# Fitting a nanobody to a DUF882 protein

The site on this target, a DUF882 domain-containing protein from Bacillota, posed a mixed chemical problem. Backbone groups needing hydrogen-bond partners lay among hydrophobic and charged side chains, and a binder had to suit them all at once. Every structure and effect described here was computed, and none came from a binding measurement.

Target sequence: MRQNDIRVSENFMLYEFESPDTHEVIVHQKLIECLQKLRYKYGSTIINSGYRTLEHNKKVGGVADSQHRYGKAVDIHLKSSWTPERLADLAKECGFTGIGLYKTFVHMDIRDTPVRFDNR

Starting nanobody: EVQLVESGGGLVQPGGSLRLSCAASGRTSSIYSMAWFRQAPGQEREFVAGILISRRVHLYADSVRGRFTNSRDNSKNTLYLQMNSLRAEDTAVYYCAARPRRGNMITFDPSEYDYWGQGTLVTVSS

Predicted starting complex, target first:
């Protein structure tokens, strides 16, 4: 099995959060808690991106101070039966504070000061 | 058997920094993960930060919000906790803890850790 084949919650494994370039991972307890709450209502949940190293963040076009660089963010694949707004509202209910709407996913993070932004 | 000794605690003003050290000795090859916990008076011990020894995996409690980072030096025997932007609520005795591998699960529960240091006091006061 994979390097980070380690359970972090009922429905999530550590490798789902790793930076793909190095397999390094930083996770916060609150991120895991919020995501597991979301999973209970959203159903099958695919993490498109979790922790990012500096190098990987640059490669994928992330901002220099991205919450992904600190292990505080996940990008969650948007299922066709959901709108971005519906998933964003659920994320807020589950405790996420930074929420970004994209065409094919919703960015969710646990930053200190709540913000919602639209990058569709 | 594993022995853990913390050092680096002290008195610091709010906004200040400290670096804690945890020196491990004995049969350190049996250690799977190490972590920092803290306990304020009248409170239960709470997880602060952790690491899986043979991997680049770092775990953090929300209460430290990126203000604290853990690291190891080139020797595998010492775990550090860099504490920045300290606040009064960070006042506590800080404990280093270690555990051997038990299953394939991350844990923040102090009862799952076998080895403990004596603790080092950190006081944040103006």
């Amino acid at each position: 099995m994979r390097q980070n084949d380690i359970r972090v919650s009922e429905n999530f494994m550590l490798y789902e959060f790793e930076s793909p370039d190095t397999h390094e991972v930083i996770v916060h307890q609150k991120l895991i808690e919020c995501l597991q709450k979301l999973r209970y209502k959203y159903g099958s949940t695919i993490i498109n991106s979790g922790y990012r190293t500096l190098e990987h963040n640059k490669k994928v076009g992330g901002v220099a101070d991205s919450q992904h660089r600190y292990g505080k963010a996940v990008d969650i694949h948007l299922k066709s039966s959901w709108t971005p707004e519906r998933l964003a509202d659920l994320a807020k209910e589950c405790g996420f504070t930074g929420i970004g709407l994209y065409k094919t996913f919703v960015h969710m993070d646990i930053r200190d000061t709540p913000v919602r932004f639209d990058n569709r | 058997e594993v022995q853990l000794v913390e050092s680096g605690g002290g008195l610091v003003q709010p906004g200040g920094s400290l670096r804690l050290s945890c020196a491990a000795s004995g049969r350190t090859s049996s250690i799977y993960s190490m972590a920092w916990f803290r306990q304020a008076p009248g409170q239960e011990r709470e997880f602060v930060a952790g690491i899986l020894i043979s991997r680049r995996v770092h775990l953090y409690a929300d209460s430290v919000r990126g203000r604290f980072t853990n690291s190891r030096d080139n020797s595998k025997n010492t775990l550090y906790l860099q504490m920045n932007s300290l606040r009064a609520e960070d006042t506590a005795v800080y404990y280093c803890a270690a555990r051997p591998r038990r299953g394939n699960m991350i844990t923040f529960d102090p009862s799952e850790y076998d080895y403990w240091g004596q603790g080092t006091l950190v006081t944040v006061s103006s």

Numbering ran sequentially along each chain, without an antibody scheme. Each round mutated the running best nanobody and was compared with it.

## CDR3 and CDR2

Round 1 changed F to D at position 108, and predicted affinity fell sharply. This CDR3 phenylalanine had rested against target Q29, whereas the aspartate variant could not be placed reliably. Replacing a broad nonpolar ring with a short, charged group probably removed important packing.

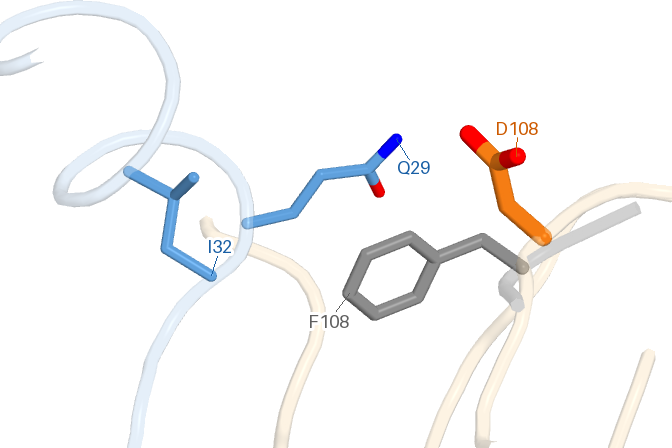
F to D at position 108, overlaid on the earlier pose, with the old side chain gray, the new one orange, and target Q29 and I32 blue. The close-ups each come from a single predicted structure, whose polar contacts are dashed; the description keeps to bonds found in a majority of the models.

In round 2, R to K at position 56 left predicted affinity essentially unchanged, so arginine stayed. Both CDR2 residues lay against target E24, formed a salt bridge with it, and hydrogen-bonded backbone to backbone with target V25. Either cation apparently did the same job.

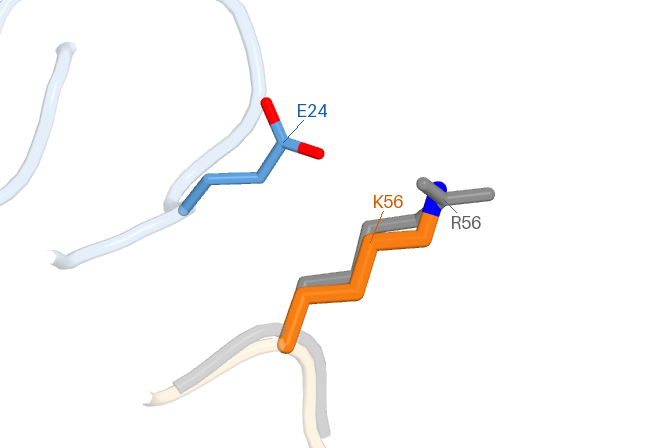
R to K at position 56, beside target E24.

Round 3, S to N at position 54, was expected to enhance affinity and gave a new running best. Neither residue held a lasting contact with the target from this CDR2 position, so the contacts did not explain the gain.

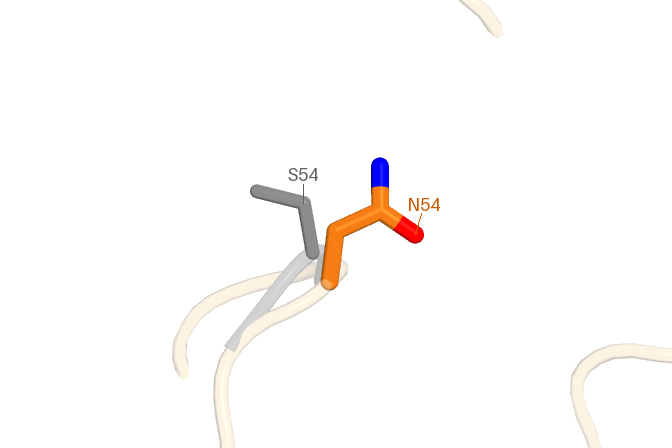
S to N at position 54, with no target residue near enough to draw.

## The aromatic residues of CDR1 and CDR3

With Y to G at position 32 in round 4, predicted affinity fell steeply. The CDR1 tyrosine had only grazed target I6, yet no dependable binding arrangement emerged without it. The ring may have supported the nanobody's own loops, which glycine would leave looser.

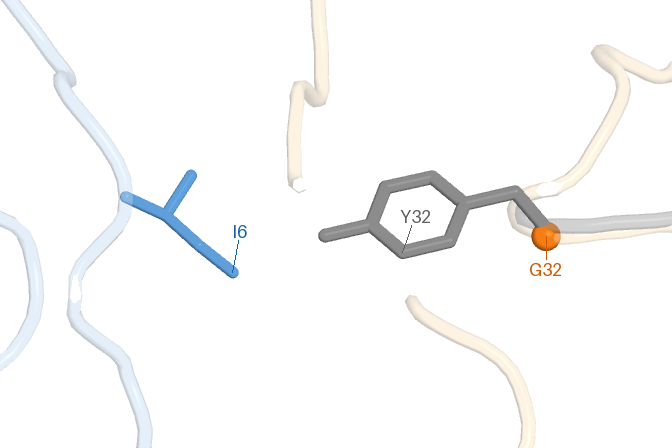
Y to G at position 32, overlaid on the earlier pose near target I6.

Round 5 tried F to I at position 108, which was expected to reduce affinity greatly. The ring that met target Q29 was gone, and the complex became uncertain. Hydrophobicity alone seemed insufficient, perhaps because a branched side chain lacked the ring's reach and flat face.

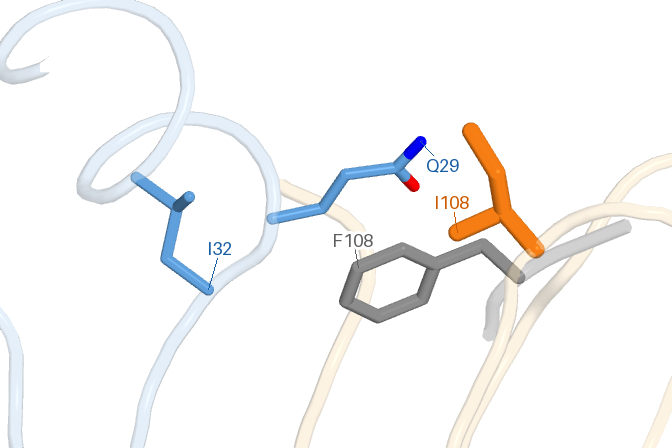
F to I at position 108, overlaid on the earlier pose near target Q29 and I32.

## The target's strand and N-terminal loop

Predicted affinity rose in round 6 with R to F at position 56, and the mutation was kept. Phenylalanine gave up the salt bridge but still leaned on target E24, retained the backbone bond to target V25, and reached target I26. Nearby, binder R55 gained a hydrogen bond to target N4, and binder L59 met target V27. The added contacts probably outweighed the ion pair, which often contributes little when exposed to water.

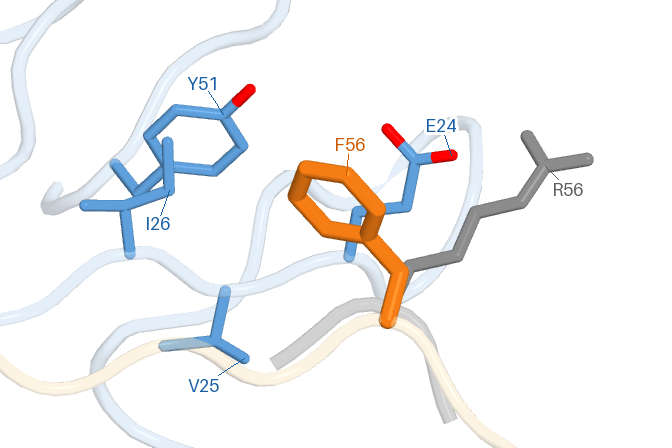
R to F at position 56, among target E24, V25, I26 and Y51.

Round 7 changed M to Y at position 105, and predicted affinity rose greatly, making this the running best. Methionine had only brushed target I6 and R7, while tyrosine settled against R7. An aromatic face suits arginine's flat, charged end and aliphatic stem, a plausible source of the gain. Binder R55 also picked up target I6, although binder I106 lost that contact and binder L59 left target V27.

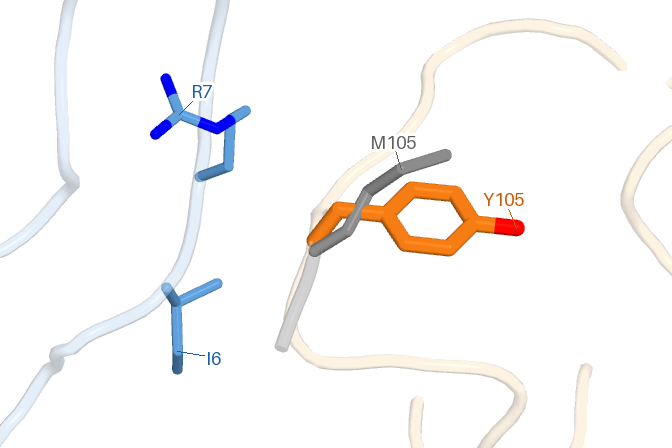
M to Y at position 105, beside target I6 and R7.

## Side chains and backbone in CDR3 and CDR2

In round 8, F to G at position 108 was expected to reduce affinity severely. In the running best, the ring lay against both Q29 and I32 of a target helix. Glycine offered nothing to cover that patch, likely explaining why the variant had no trustworthy placement.

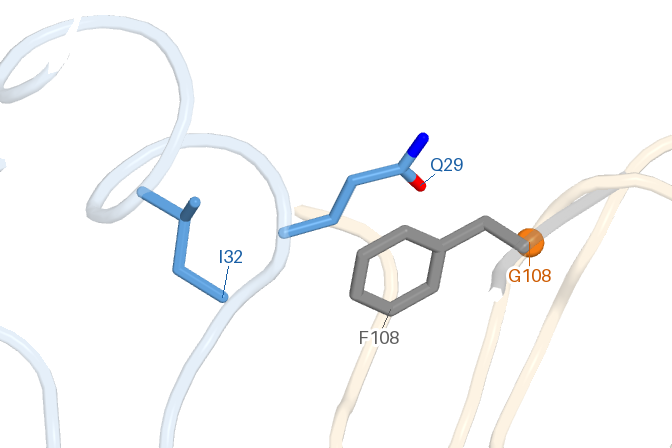
F to G at position 108, overlaid on the earlier pose near target Q29 and I32.

Round 9 swapped F to P at position 56, and predicted affinity fell. Proline preserved the contact with target E24 and the backbone bond to target V25 but missed target I26, while binder R55 lost its hydrogen bond to target N4. This supported the idea that the ring's reach mattered.

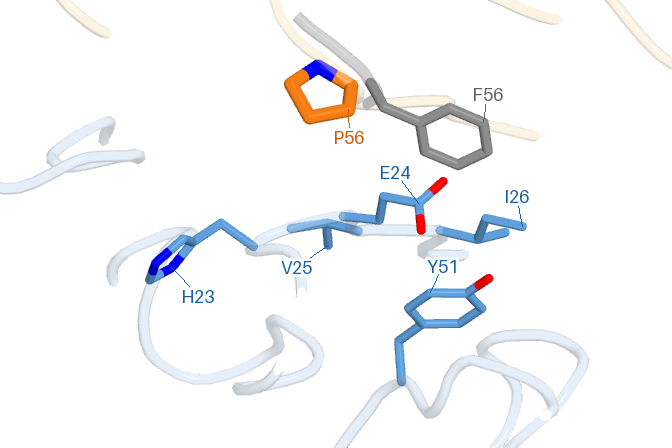
F to P at position 56, among target H23, E24, V25, I26 and Y51.

After N to A at position 104 in round 10, predicted affinity fell. Alanine, like asparagine, touched target I6 and paired with the backbone of target R7, leaving no obvious cause among the contacts.

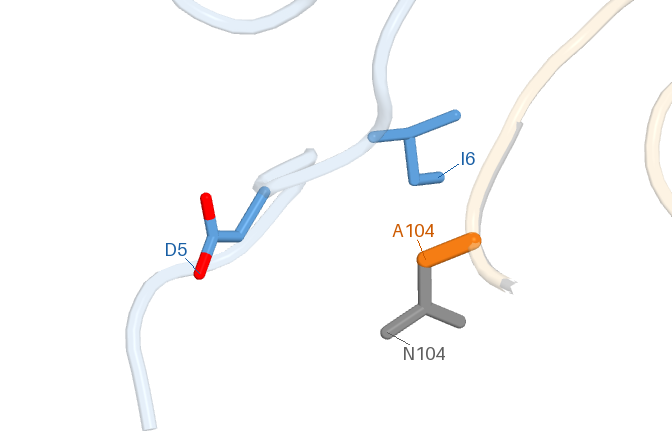
N to A at position 104, beside target D5 and I6.

## Around target I6

Round 11, Y to F at position 32, was expected to enhance affinity and was carried forward. Removing the hydroxyl turned a glancing contact with target I6 into real packing. The less polar ring presumably sat more comfortably beside that hydrocarbon side chain.

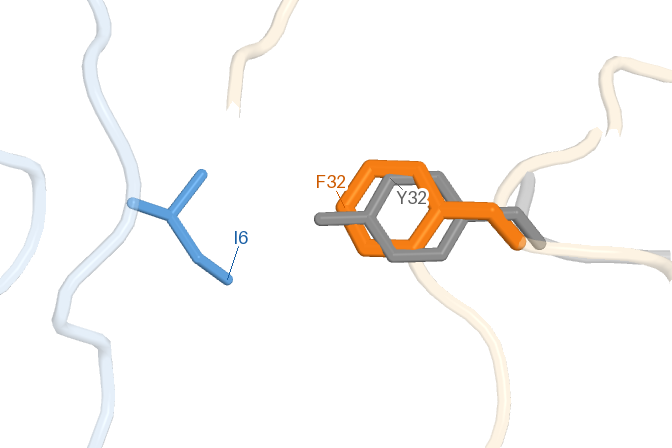
Y to F at position 32, beside target I6.

Predicted affinity fell when round 12 changed R to N at position 55. Asparagine still hydrogen-bonded to target N4 but lost arginine's contact with target I6, and binder F56 came away from target I26. Arginine's length seemed useful for combining a polar bond with nonpolar packing.

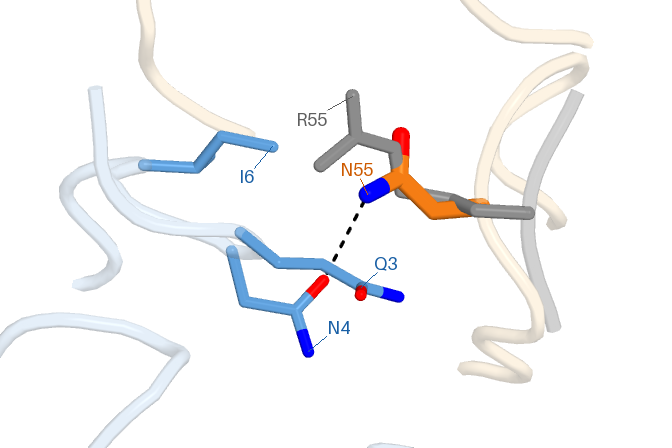
R to N at position 55, near target Q3, N4 and I6.

In round 13, I to F at position 106 made little difference to predicted affinity, and isoleucine was retained. The backbone bond to target R7 survived, but contact with target V8 disappeared, as did the bond from binder R55 to target N4. Binder L52 and L59 gained contacts with target I6 and V27, respectively, so gains and losses may have cancelled.

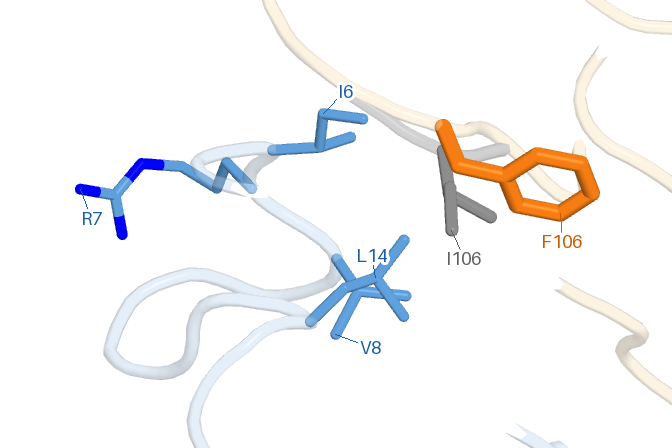
I to F at position 106, among target I6, R7, V8 and L14.

## The target helix and the I6 and L14 patch

Round 14 changed F to E at position 108, and predicted affinity fell a long way. With the ring removed from target Q29 and I32, the binding geometry was unresolved. Glutamate's extra length over aspartate brought no rescue, again suggesting a need for the ring.

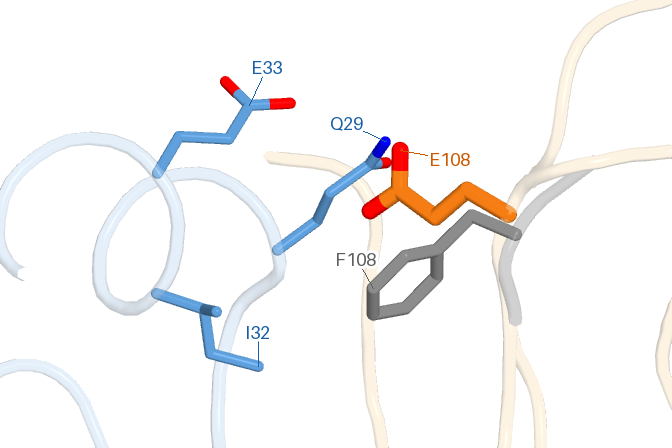
F to E at position 108, overlaid on the earlier pose near target Q29, I32 and E33.

The round 15 mutation, L to W at position 52, was expected to reduce affinity drastically. This CDR2 leucine had made only light contact with target I6 and L14, and the tryptophan variant yielded no convincing complex. Light contact need not mean spare room, and the indole may have crowded the target or neighboring loops.

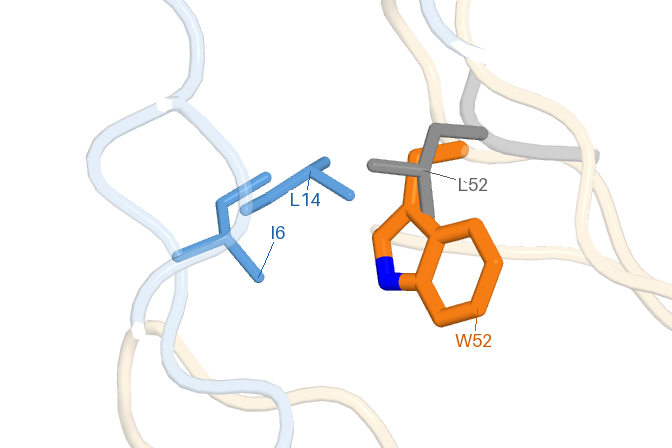
L to W at position 52, overlaid on the earlier pose near target I6 and L14.

For F to N at position 32, in round 16, predicted affinity fell heavily. Phenylalanine had pressed against target I6, whereas asparagine kept no consistent hold on the target. Together with the glycine and tyrosine results, this pointed to a need for a bulky, largely nonpolar side chain.

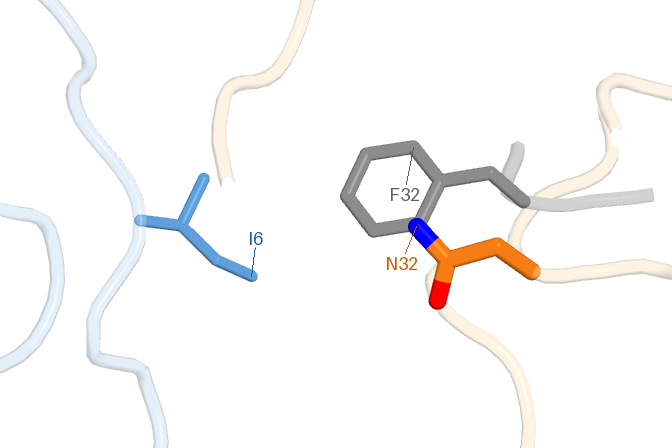
F to N at position 32, beside target I6.

## CDR2 along target V25

Round 17 changed V to I at position 57, and the fall in predicted affinity was large. Both residues nestled against target L14 and V25, so the contacts gave no explanation. Possibly the fit was too snug for an extra carbon.

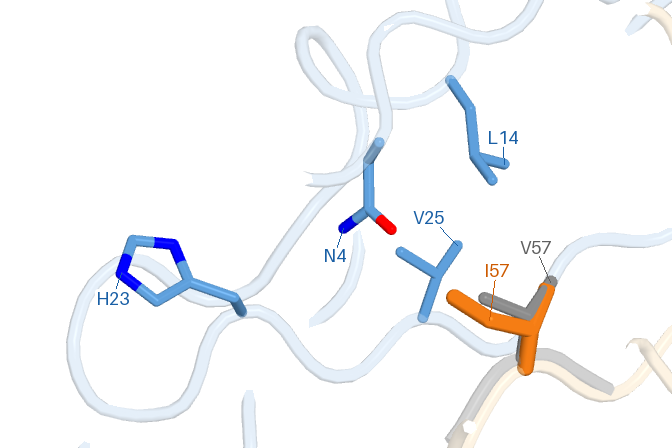
V to I at position 57, among target N4, L14, H23 and V25.

In round 18, H to T at position 58 was expected to reduce affinity. The backbone bonds to target V25 and V27 persisted, but binder R55 lost its bond to target N4 and binder F56 lost target I26. The branched threonine may have shifted the adjoining part of CDR2.

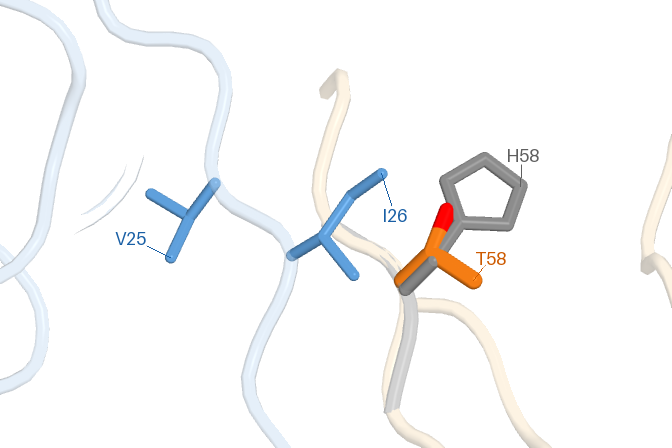
H to T at position 58, beside target V25 and I26.

## The interface as a whole

The best design overall came from round 11 and combined Y to F at position 32, S to N at position 54, R to F at position 56 and M to Y at position 105. Its predicted affinity was far above that of the start, and its interface was modelled with confidence.

Final nanobody: EVQLVESGGGLVQPGGSLRLSCAASGRTSSIFSMAWFRQAPGQEREFVAGILINRFVHLYADSVRGRFTNSRDNSKNTLYLQMNSLRAEDTAVYYCAARPRRGNYITFDPSEYDYWGQGTLVTVSS

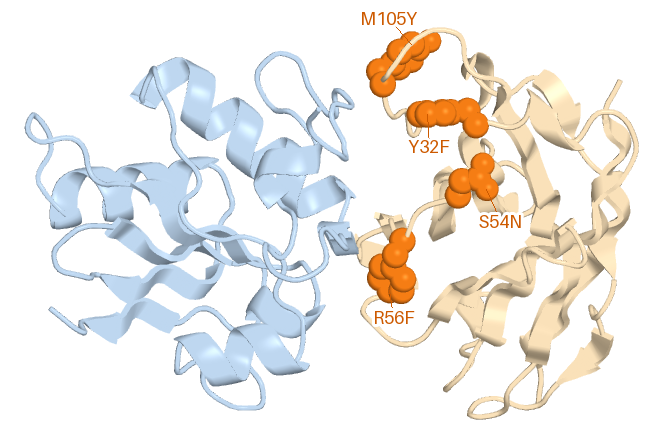
The whole final complex, with the target pale blue, the binder pale orange, and side chains differing from the start as orange spheres.

The predictions favored backbone pairing surrounded by well-fitted side chains. Binder F56, H58 and Y60 bonded to the target backbone from V25 to Q29, while binder N104 and I106 paired with target R7. In the binder framework, D62 touched target K30 and R65 formed a salt bridge with target D112, though neither was varied.

On the binder, the predictions preferred aromatic rings at F32 against target I6, F56 against target E24 and I26, Y105 against target R7, and F108 against target Q29 and I32. They also favored a long hydrogen-bond donor at binder R55, compact V57 and medium-sized L52, along with N54, H58 and N104 for less clear reasons. Position 106 accepted isoleucine or phenylalanine.

The changes they argued against were replacing the ring at binder position 108, putting a small residue at 32 or proline at 56, shortening 55, and adding bulk at 52 or 57.